The antibody Fv covers a patch of the bacterial ribonuclease VapC where helices meet a loop and the strand that follows it. The helical side presents a histidine and several basic residues, while the loop mixes acidic and hydrophobic side chains with an arginine.

Target: MNKFVLDASVVLAFLNREPGFETIAALLEEAAISAVNVAEAATKLADKGANRIQETIRELKLEIMDFDEHLAYRAAALRRATRKTGLSLGDRACLATAQKLGVPAVTADRKWAQLRLDVEIQVVR

Starting design: VH: QVQLQESGPGLVKPSQTLSLTCSFSGFSLSTSYVRVGWIRQPSGKGLEWLAHIAYNWPDLYNPSLKSRLTISKDTSKNQVSLKITSVTAADTAVYFCARRSGPGLTFNSWGQGTLVTVSS VL: DIQMTQSTSSLSASVGDRVTITCRASQSVYGDLNWYQQKPGKAVKLLIYWTNKLQSGVPSRFSGSGSGTDYTLTISSLQQEDFATYFCQQTLELPYTFGQGTKLEIK

Computed backbone of the complex, before any changes:
């Protein structure tokens, strides 16, 4: 069973071997990710000219969660509480998926630490 | 097995502080993505969510009551407590503690409740 | 706050009946709707979450449906142990509000 939901920033921090990526490696074993966040990560890799993007993401062996209609409206409802923090639709998709699964959302974005939501948020460095 | 048990004073005078304790077993607040919360039910009426607390995440309160509520925990004793200040007859209710875990933001394990009466 | 209304406070029914309990939200809750069962002297029990997802261990005669502001709990063939009070709850936004309950009684 998955114990975490990752956002795109965590995946990119791991792939870029940013400081602390070893801690992220341990999380990957038990993590899910929204398909929206996969799209974000893949887009950023494409913008940098990366080859074999799909293969690179699949090698992480994350459970990729579909973003269905129910999650779409949950993500919309999160807009009010996250508006001033400036979270994207992708960020809210991550949070909504974590709420659905009943597990923490994990991010490399320190701005999430200020959120007061009914979902646990873990910020990795 | 997950079990929760409420304890409280039974009777409280108006303007005093109501204190409640939830003792639980079969899970730990410190080792899971779990919350313990308080819900109350006035006689013949619906349920009202009051607050919930987690190990490593901020307490959340019903905004209409936030100024009078304090939720706290003693993780080593598997206990969660609630205080309600300046009570009135409107605070007379059965008080439940409940565990939140898993999908759907659900209260999936409840205690049996404890009656608190506010009377002069 | 989102108000949850169960227009029927009490229902009478017989074993074997099909029973429907309704719940209306003051604004759309987009399927973020749970159902609970309460019996005197017993712990409250979760039945249904996210409109129609059956909690583990709940008999398949229980089902949920609805969208927007209007939701229903259905018991397809009422059993002796199903006489209880049933509550809906929205979980779209805080505070997570409950309906006032519908008591299901023996006819």
């Amino acid at each position: 069973m998955n114990k975490f939901v990752l956002d795109a920033s965590v995946v990119l921090a791991f792939l870029n071997r940013e400081p602390g990526f070893e801690t992220i490696a341990a999380l990957l074993e038990e993590a899910a990710i929204s398909a929206v966040n996969v799209a974000e990560a893949a887009t950023k890799l494409a913008d940098k000219g990366a080859n074999r993007i799909q293969e690179t993401i699949r090698e992480l062996k994350l459970e990729i969660m579909d973003f269905d209609e129910h999650l779409a409206y949950r993500a919309a409802a999160l807009r009010r509480a996250t508006r001033k923090t400036g979270l994207s639709l992708g960020d809210r998709a991550c949070l909504a998926t974590a709420q659905k699964l009943g597990v923490p959302a994990v991010t490399a974005d320190r701005k999430w630490a200020q959120l007061r939501l009914d979902v646990e948020i873990q910020v990795v460095r | 097995q997950v079990q929760l048990q409420e304890s409280g004073p039974g009777l409280v005078k108006p303007s005093q502080t109501l204190s409640l304790t939830c003792s639980f077993s079969g899970f730990s607040l410190s080792t899971s993505y779990v919350r313990v919360g308080w819900i109350r039910q006035p006689s013949g009426k619906g349920l009202e969510w009051l607050a919930h607390i987690a190990y490593n995440w901020p307490d959340l309160y019903n905004p209409s009551l936030k100024s009078r509520l304090t939720i706290s925990k003693d993780t080593s004793k598997n206990q969660v407590s609630l205080k309600i200040t300046s009570v009135t007859a409107a605070d007379t209710a059965v008080y439940f503690c409940a565990r939140r875990s898993g999908p759907g933001l659900t209260f999936n394990s409840w205690g049996q409740g404890t009656l608190v009466t506010v009377s002069s | 706050d989102i108000q949850m209304t169960q227009s029927t406070s009490s229902l009478s029914a017989s074993v074997g009946d099909r029973v429907t309990i309704t719940c209306r939200a003051s604004q759309s809750v987009y399927g973020d709707l749970n159902w609970y069962q309460q019996k005197p002297g017993k712990a409250v029990k979760l039945l249904i979450y996210w409109t129609n997802k059956l909690q583990s261990g709940v008999p398949s005669r229980f089902s949920g449906s609805g969208s927007g502001t209007d939701y229903t709990l259905t018991i397809s063939s009422l059993q002796q142990e199903d006489f209880a009070t049933y509550f809906c709850q929205q979980t779209l936004e805080l505070p997570y509000t409950f309906g006032q309950g519908t008591k299901l009684e023996i006819k």

Structures and outcomes alike are computed rather than measured, with changes in binding reflecting how favorable each predicted interface appears. Numbering is sequential along each chain; binder residues are marked VH or VL, and unmarked residues belong to the target. Each mutant is built on and compared with the working design, the best so far.

## VH P103R with VL T91V and L92D

VH P103 grazes the stretch from Q99 to G102, VL T91 hydrogen-bonds to R74 through its backbone, and VL L92 rests against A77. These swaps, applied to the starting design, are predicted to yield a looser binder and are dropped. The mutant cannot be placed reliably on the target, so its contacts offer no explanation.

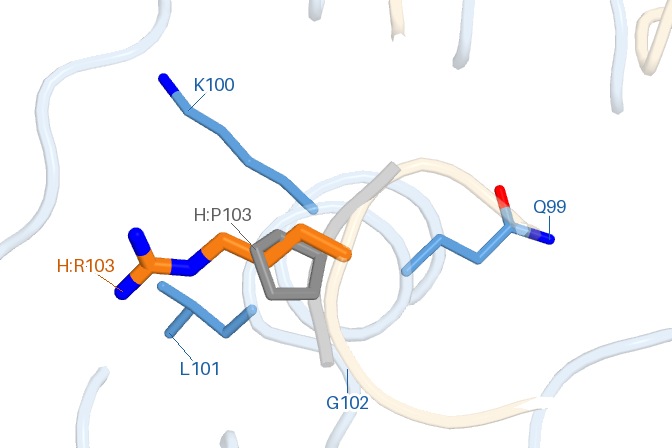
VH P103R beside Q99 to G102, with the old side chain gray, the new one orange and target residues blue. These views use one predicted model apiece and draw its polar contacts as dashes; the discussion ignores those that don't recur across predictions.

## VH P58H

VH P58, in CDR-H2, lies against R116. The histidine variant is predicted to bind more strongly and becomes the working design. Histidine keeps the packing and hydrogen-bonds to R116 and the backbone of A113 and L115, while the VH D59 backbone also bonds to R116. The gain probably arises because histidine offers this loop polar groups that the proline ring lacks.

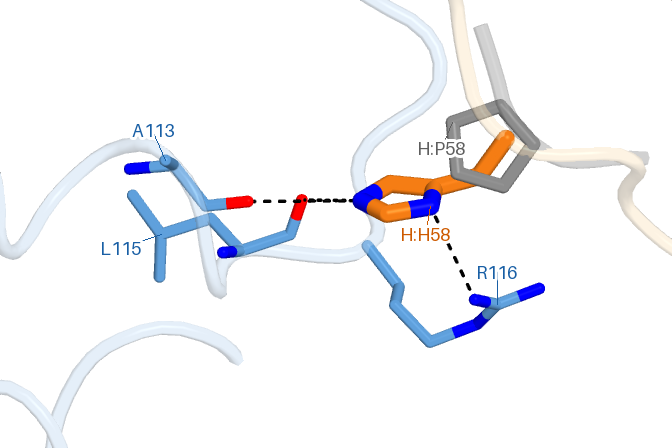
VH P58H beside A113, L115 and R116.

## VH Y33L, R35E and L105I

VH Y33 leans on P104 and E120, VH R35 forms a salt bridge with D118 and bonds to its backbone, and VH L105 touches G102. Once these swaps are made, the binder is expected to grip far more loosely, and they are discarded. No dependable binding geometry emerges. Repulsion between the new glutamate and D118 is plausible, but cannot be separated from the other changes.

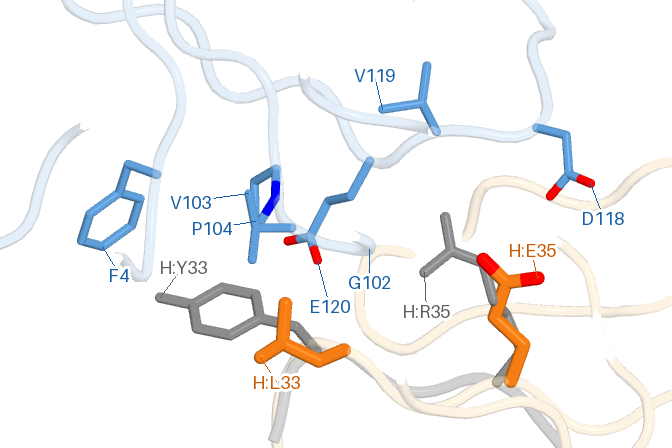
VH Y33L and R35E near P104, D118 and E120.

## VL E93Y

VL E93, in CDR-L3, only brushes R80. The swap yields a predicted equivalent of the working design and is set aside. Tyrosine settles against A77, but the loss of the VL D32 bond to H70 and of VL Y96 packing against D118 may offset this.

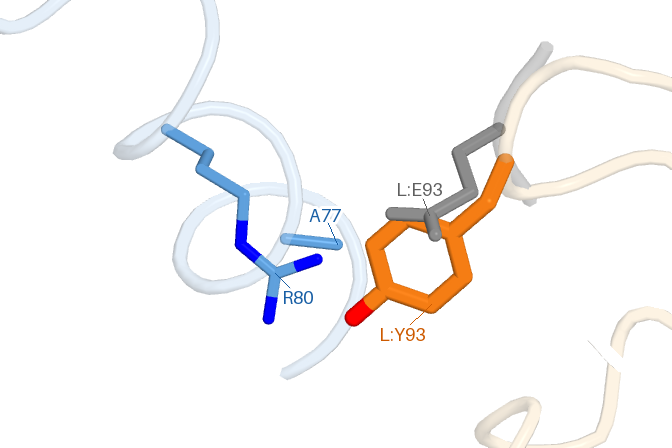
VL E93Y beside A77 and R80.

## VL Y96K

VL Y96 both hydrogen-bonds to D118 and rests against it. The lysine variant is modelled to bind about as strongly, so tyrosine stays. Lysine makes a salt bridge with D118 and the VL L92 backbone bonds to R74, while VH L60 parts from D118. With VH R35 and VH R100 already paired to this aspartate, another positive charge may add little.

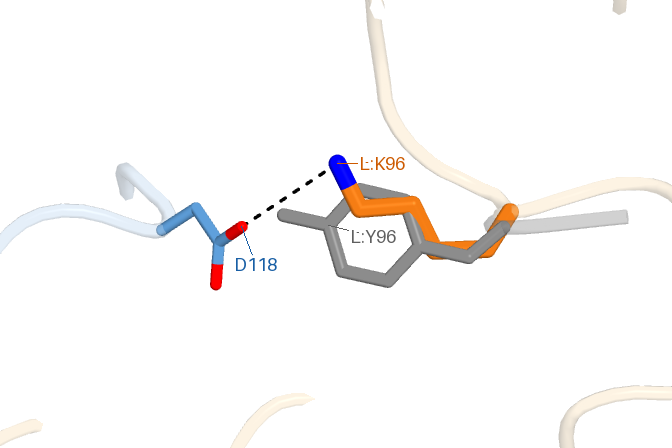
VL Y96K beside D118.

## VH P103S

VH P103, in CDR-H3, skims K100, L101 and G102. With serine in its place, the binder is expected to grip about as tightly, and proline is retained. Serine bonds to the K100 backbone as VH G104 loses its own backbone bond there, apparently an even exchange.

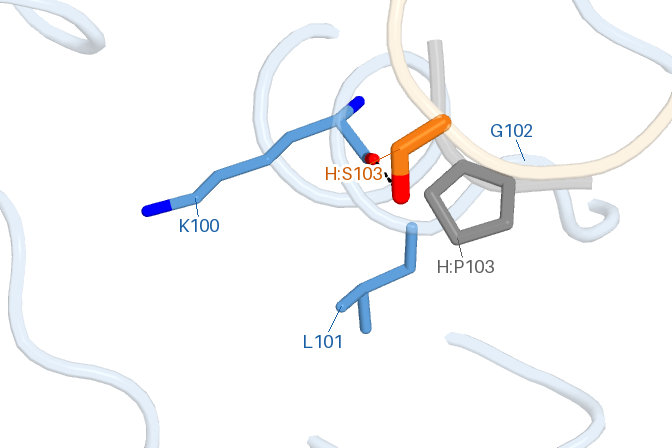
VH P103S beside K100, L101 and G102.

## VH N56R

VH N56, in CDR-H2, has only glancing contact with E120. The swap yields a binder of similar computed strength and is not adopted. Arginine also scarcely reaches E120, so the opposite charges seem not to pair, and the VH D59 backbone bond to R116 disappears.

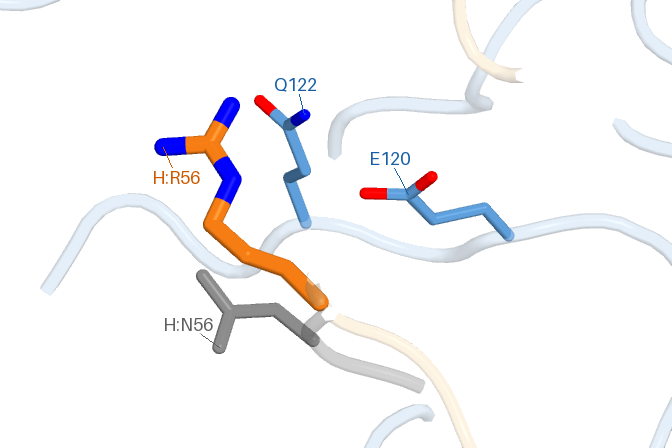
VH N56R near E120 and Q122.

## VL D32S, T51N and E93Y

VL D32, in CDR-L1, bonds to H70 and forms a salt bridge with R74. VL T51 makes no lasting contact, and VL E93 brushes R80. The combined variant is predicted to bind more strongly, and all three swaps enter the working design.

Serine hydrogen-bonds to R74, asparagine stays off the target, and tyrosine lies across A77 and R80. In addition, the VL Y30 backbone bonds to H70, while Q99 gains packing from VL W50 and a backbone bond from VH G104. Tyrosine alone is neutral, so one or both companion swaps probably contribute, perhaps by letting the loops settle against the helices.

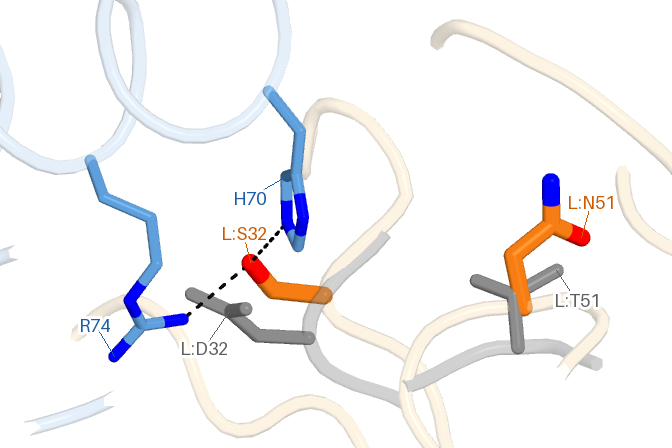
VL D32S and T51N, shown with H70 and R74.

## VH R35K

VH R35, in CDR-H1, engages both the charge and the backbone of D118. Once lysine replaces it, the binder is expected to hold about as tightly, and arginine stays. Lysine reproduces both interactions, which likely explains the tie.

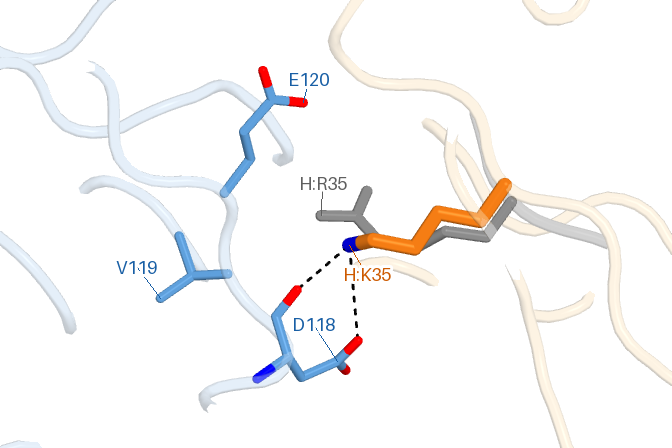
VH R35K beside D118, V119 and E120.

## VL T91D

VL T91, in CDR-L3, bonds to R74 only through its backbone. The swap is predicted to yield a tighter binder and joins the working design. Aspartate preserves that bond and adds a salt bridge with R74. It probably helps by supplying the acidic partner that R74 has lacked since VL D32S.

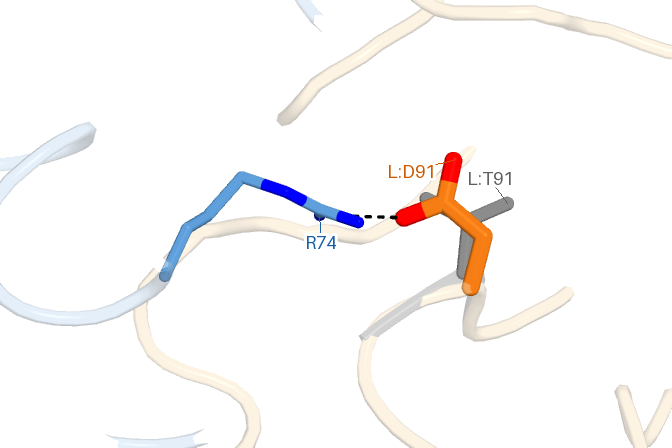
VL T91D beside R74.

## VH R35N with VL G31S and W50Y

VH R35 holds D118, VL G31 grazes H70, and VL W50 in CDR-L2 spans H70, R74, Q99 and K100. This variant is predicted to bind far less strongly and is rejected.

Asparagine has no persistent contact, and serine still only grazes H70. Tyrosine keeps H70 and K100, bonding to the latter's backbone, but no longer covers R74 or Q99. Neighboring contacts with H70, R80 and Q99 also lapse. The smaller ring and the missing salt bridge may both contribute, though neither is isolated here.

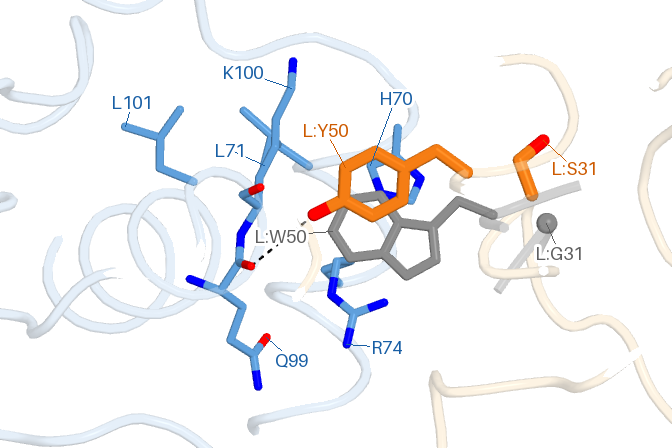
VL W50Y and G31S near H70, R74, Q99 and K100.

## VH P103D with VL S32D and D91T

VH P103 skims Q99 to G102, VL S32 now bonds to both H70 and R74, and VL D91 pairs with R74. Once the swaps are made, the binder is expected to grip more loosely, so none is kept.

The R74 salt bridge returns to VL D32, while VL T91 hardly meets R74 and VH D103 hardly meets K100. Hydrogen bonds from VH H58 to L115, VH G104 to Q99 and VL Y30 to H70 vanish. The acid may be better placed at VL 91, although the VH swap could also account for the decline.

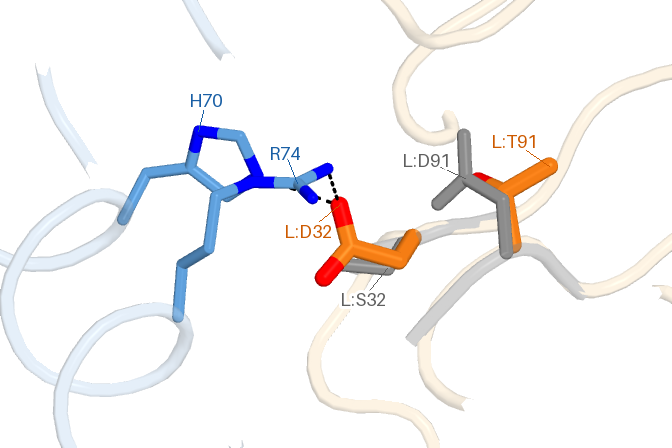
VL S32D and D91T beside H70 and R74.

## VH Y33D

VH Y33, in CDR-H1, rests on P104 and E120. The swap yields a looser binder in the prediction and is dropped. Aspartate merely brushes G102, and a new bond from VH S32 to E120 does not compensate. Lost aromatic packing is the likely cause, perhaps compounded by placing an acid near E120.

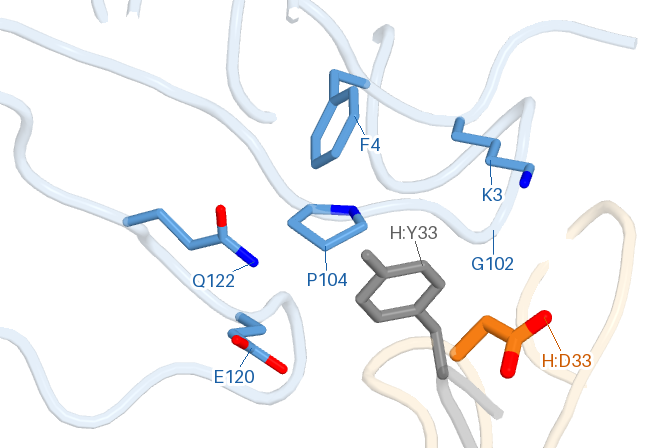
VH Y33D near G102, P104 and E120.

## VH R35G

This swap removes the side chain that pairs with D118 and bonds to its backbone. The glycine variant is predicted to bind about as strongly, leaving the working design unchanged. Glycine makes no stable contact, and bonds from VH H52 to D118 and VH H58 to L115 are lost. New contacts may compensate: VH S32 bonds to Q122, VH W57 meets A113 and VH L60 meets L117. Losing this salt bridge therefore seems insufficient to explain the large declines in the mutants containing VH R35E or R35N.

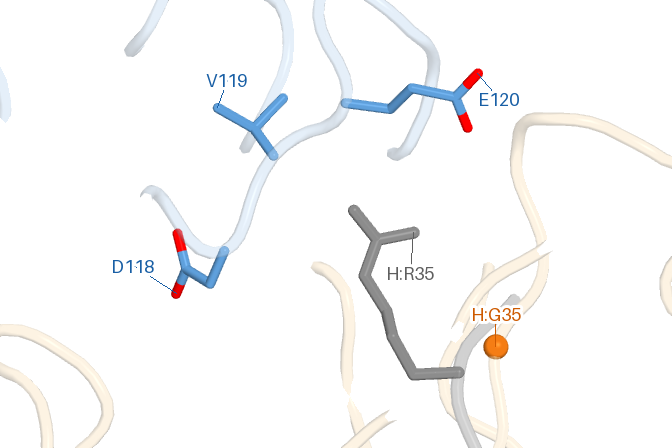
VH R35G beside D118, V119 and E120.

## The final design and the target's preferences

The best design carries VH P58H with VL D32S, T51N, T91D and E93Y. Its interface is confidently modelled, and it is predicted to bind far more strongly than the start.

Final design: VH: QVQLQESGPGLVKPSQTLSLTCSFSGFSLSTSYVRVGWIRQPSGKGLEWLAHIAYNWHDLYNPSLKSRLTISKDTSKNQVSLKITSVTAADTAVYFCARRSGPGLTFNSWGQGTLVTVSS VL: DIQMTQSTSSLSASVGDRVTITCRASQSVYGSLNWYQQKPGKAVKLLIYWNNKLQSGVPSRFSGSGSGTDYTLTISSLQQEDFATYFCQQDLYLPYTFGQGTKLEIK

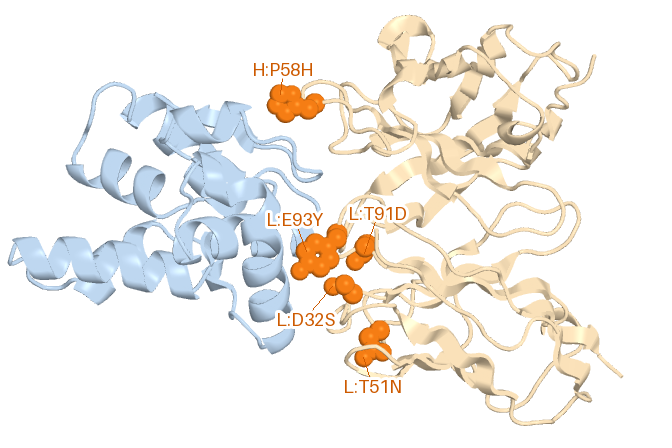
The final complex, with the target pale blue, the binder pale orange and side chains that differ from the start as orange spheres.

Along the target's loop, the predictions favor histidine at VH 58 for hydrogen bonds to the backbone, beside VH W57, which covers V119 to I121. They also favor keeping the aromatic VH Y33 against P104 and E120. D118 is held by VH R35, VH H52, VH R100 and VL Y96; extra positive charge at VL 96 brings no predicted gain, and VH 35 tolerates lysine or glycine.

On the helices, they favor an acid at VL 91 facing R74, in a design combining a small polar residue at VL 32, asparagine at VL 51, tyrosine at VL 93 and the broad ring of VL W50. They argue against aspartate at VH 33. Acids at VH 35 or VL 92, charged residues at VH 103 and a smaller ring at VL 50 also warrant caution, though each appears only alongside other swaps.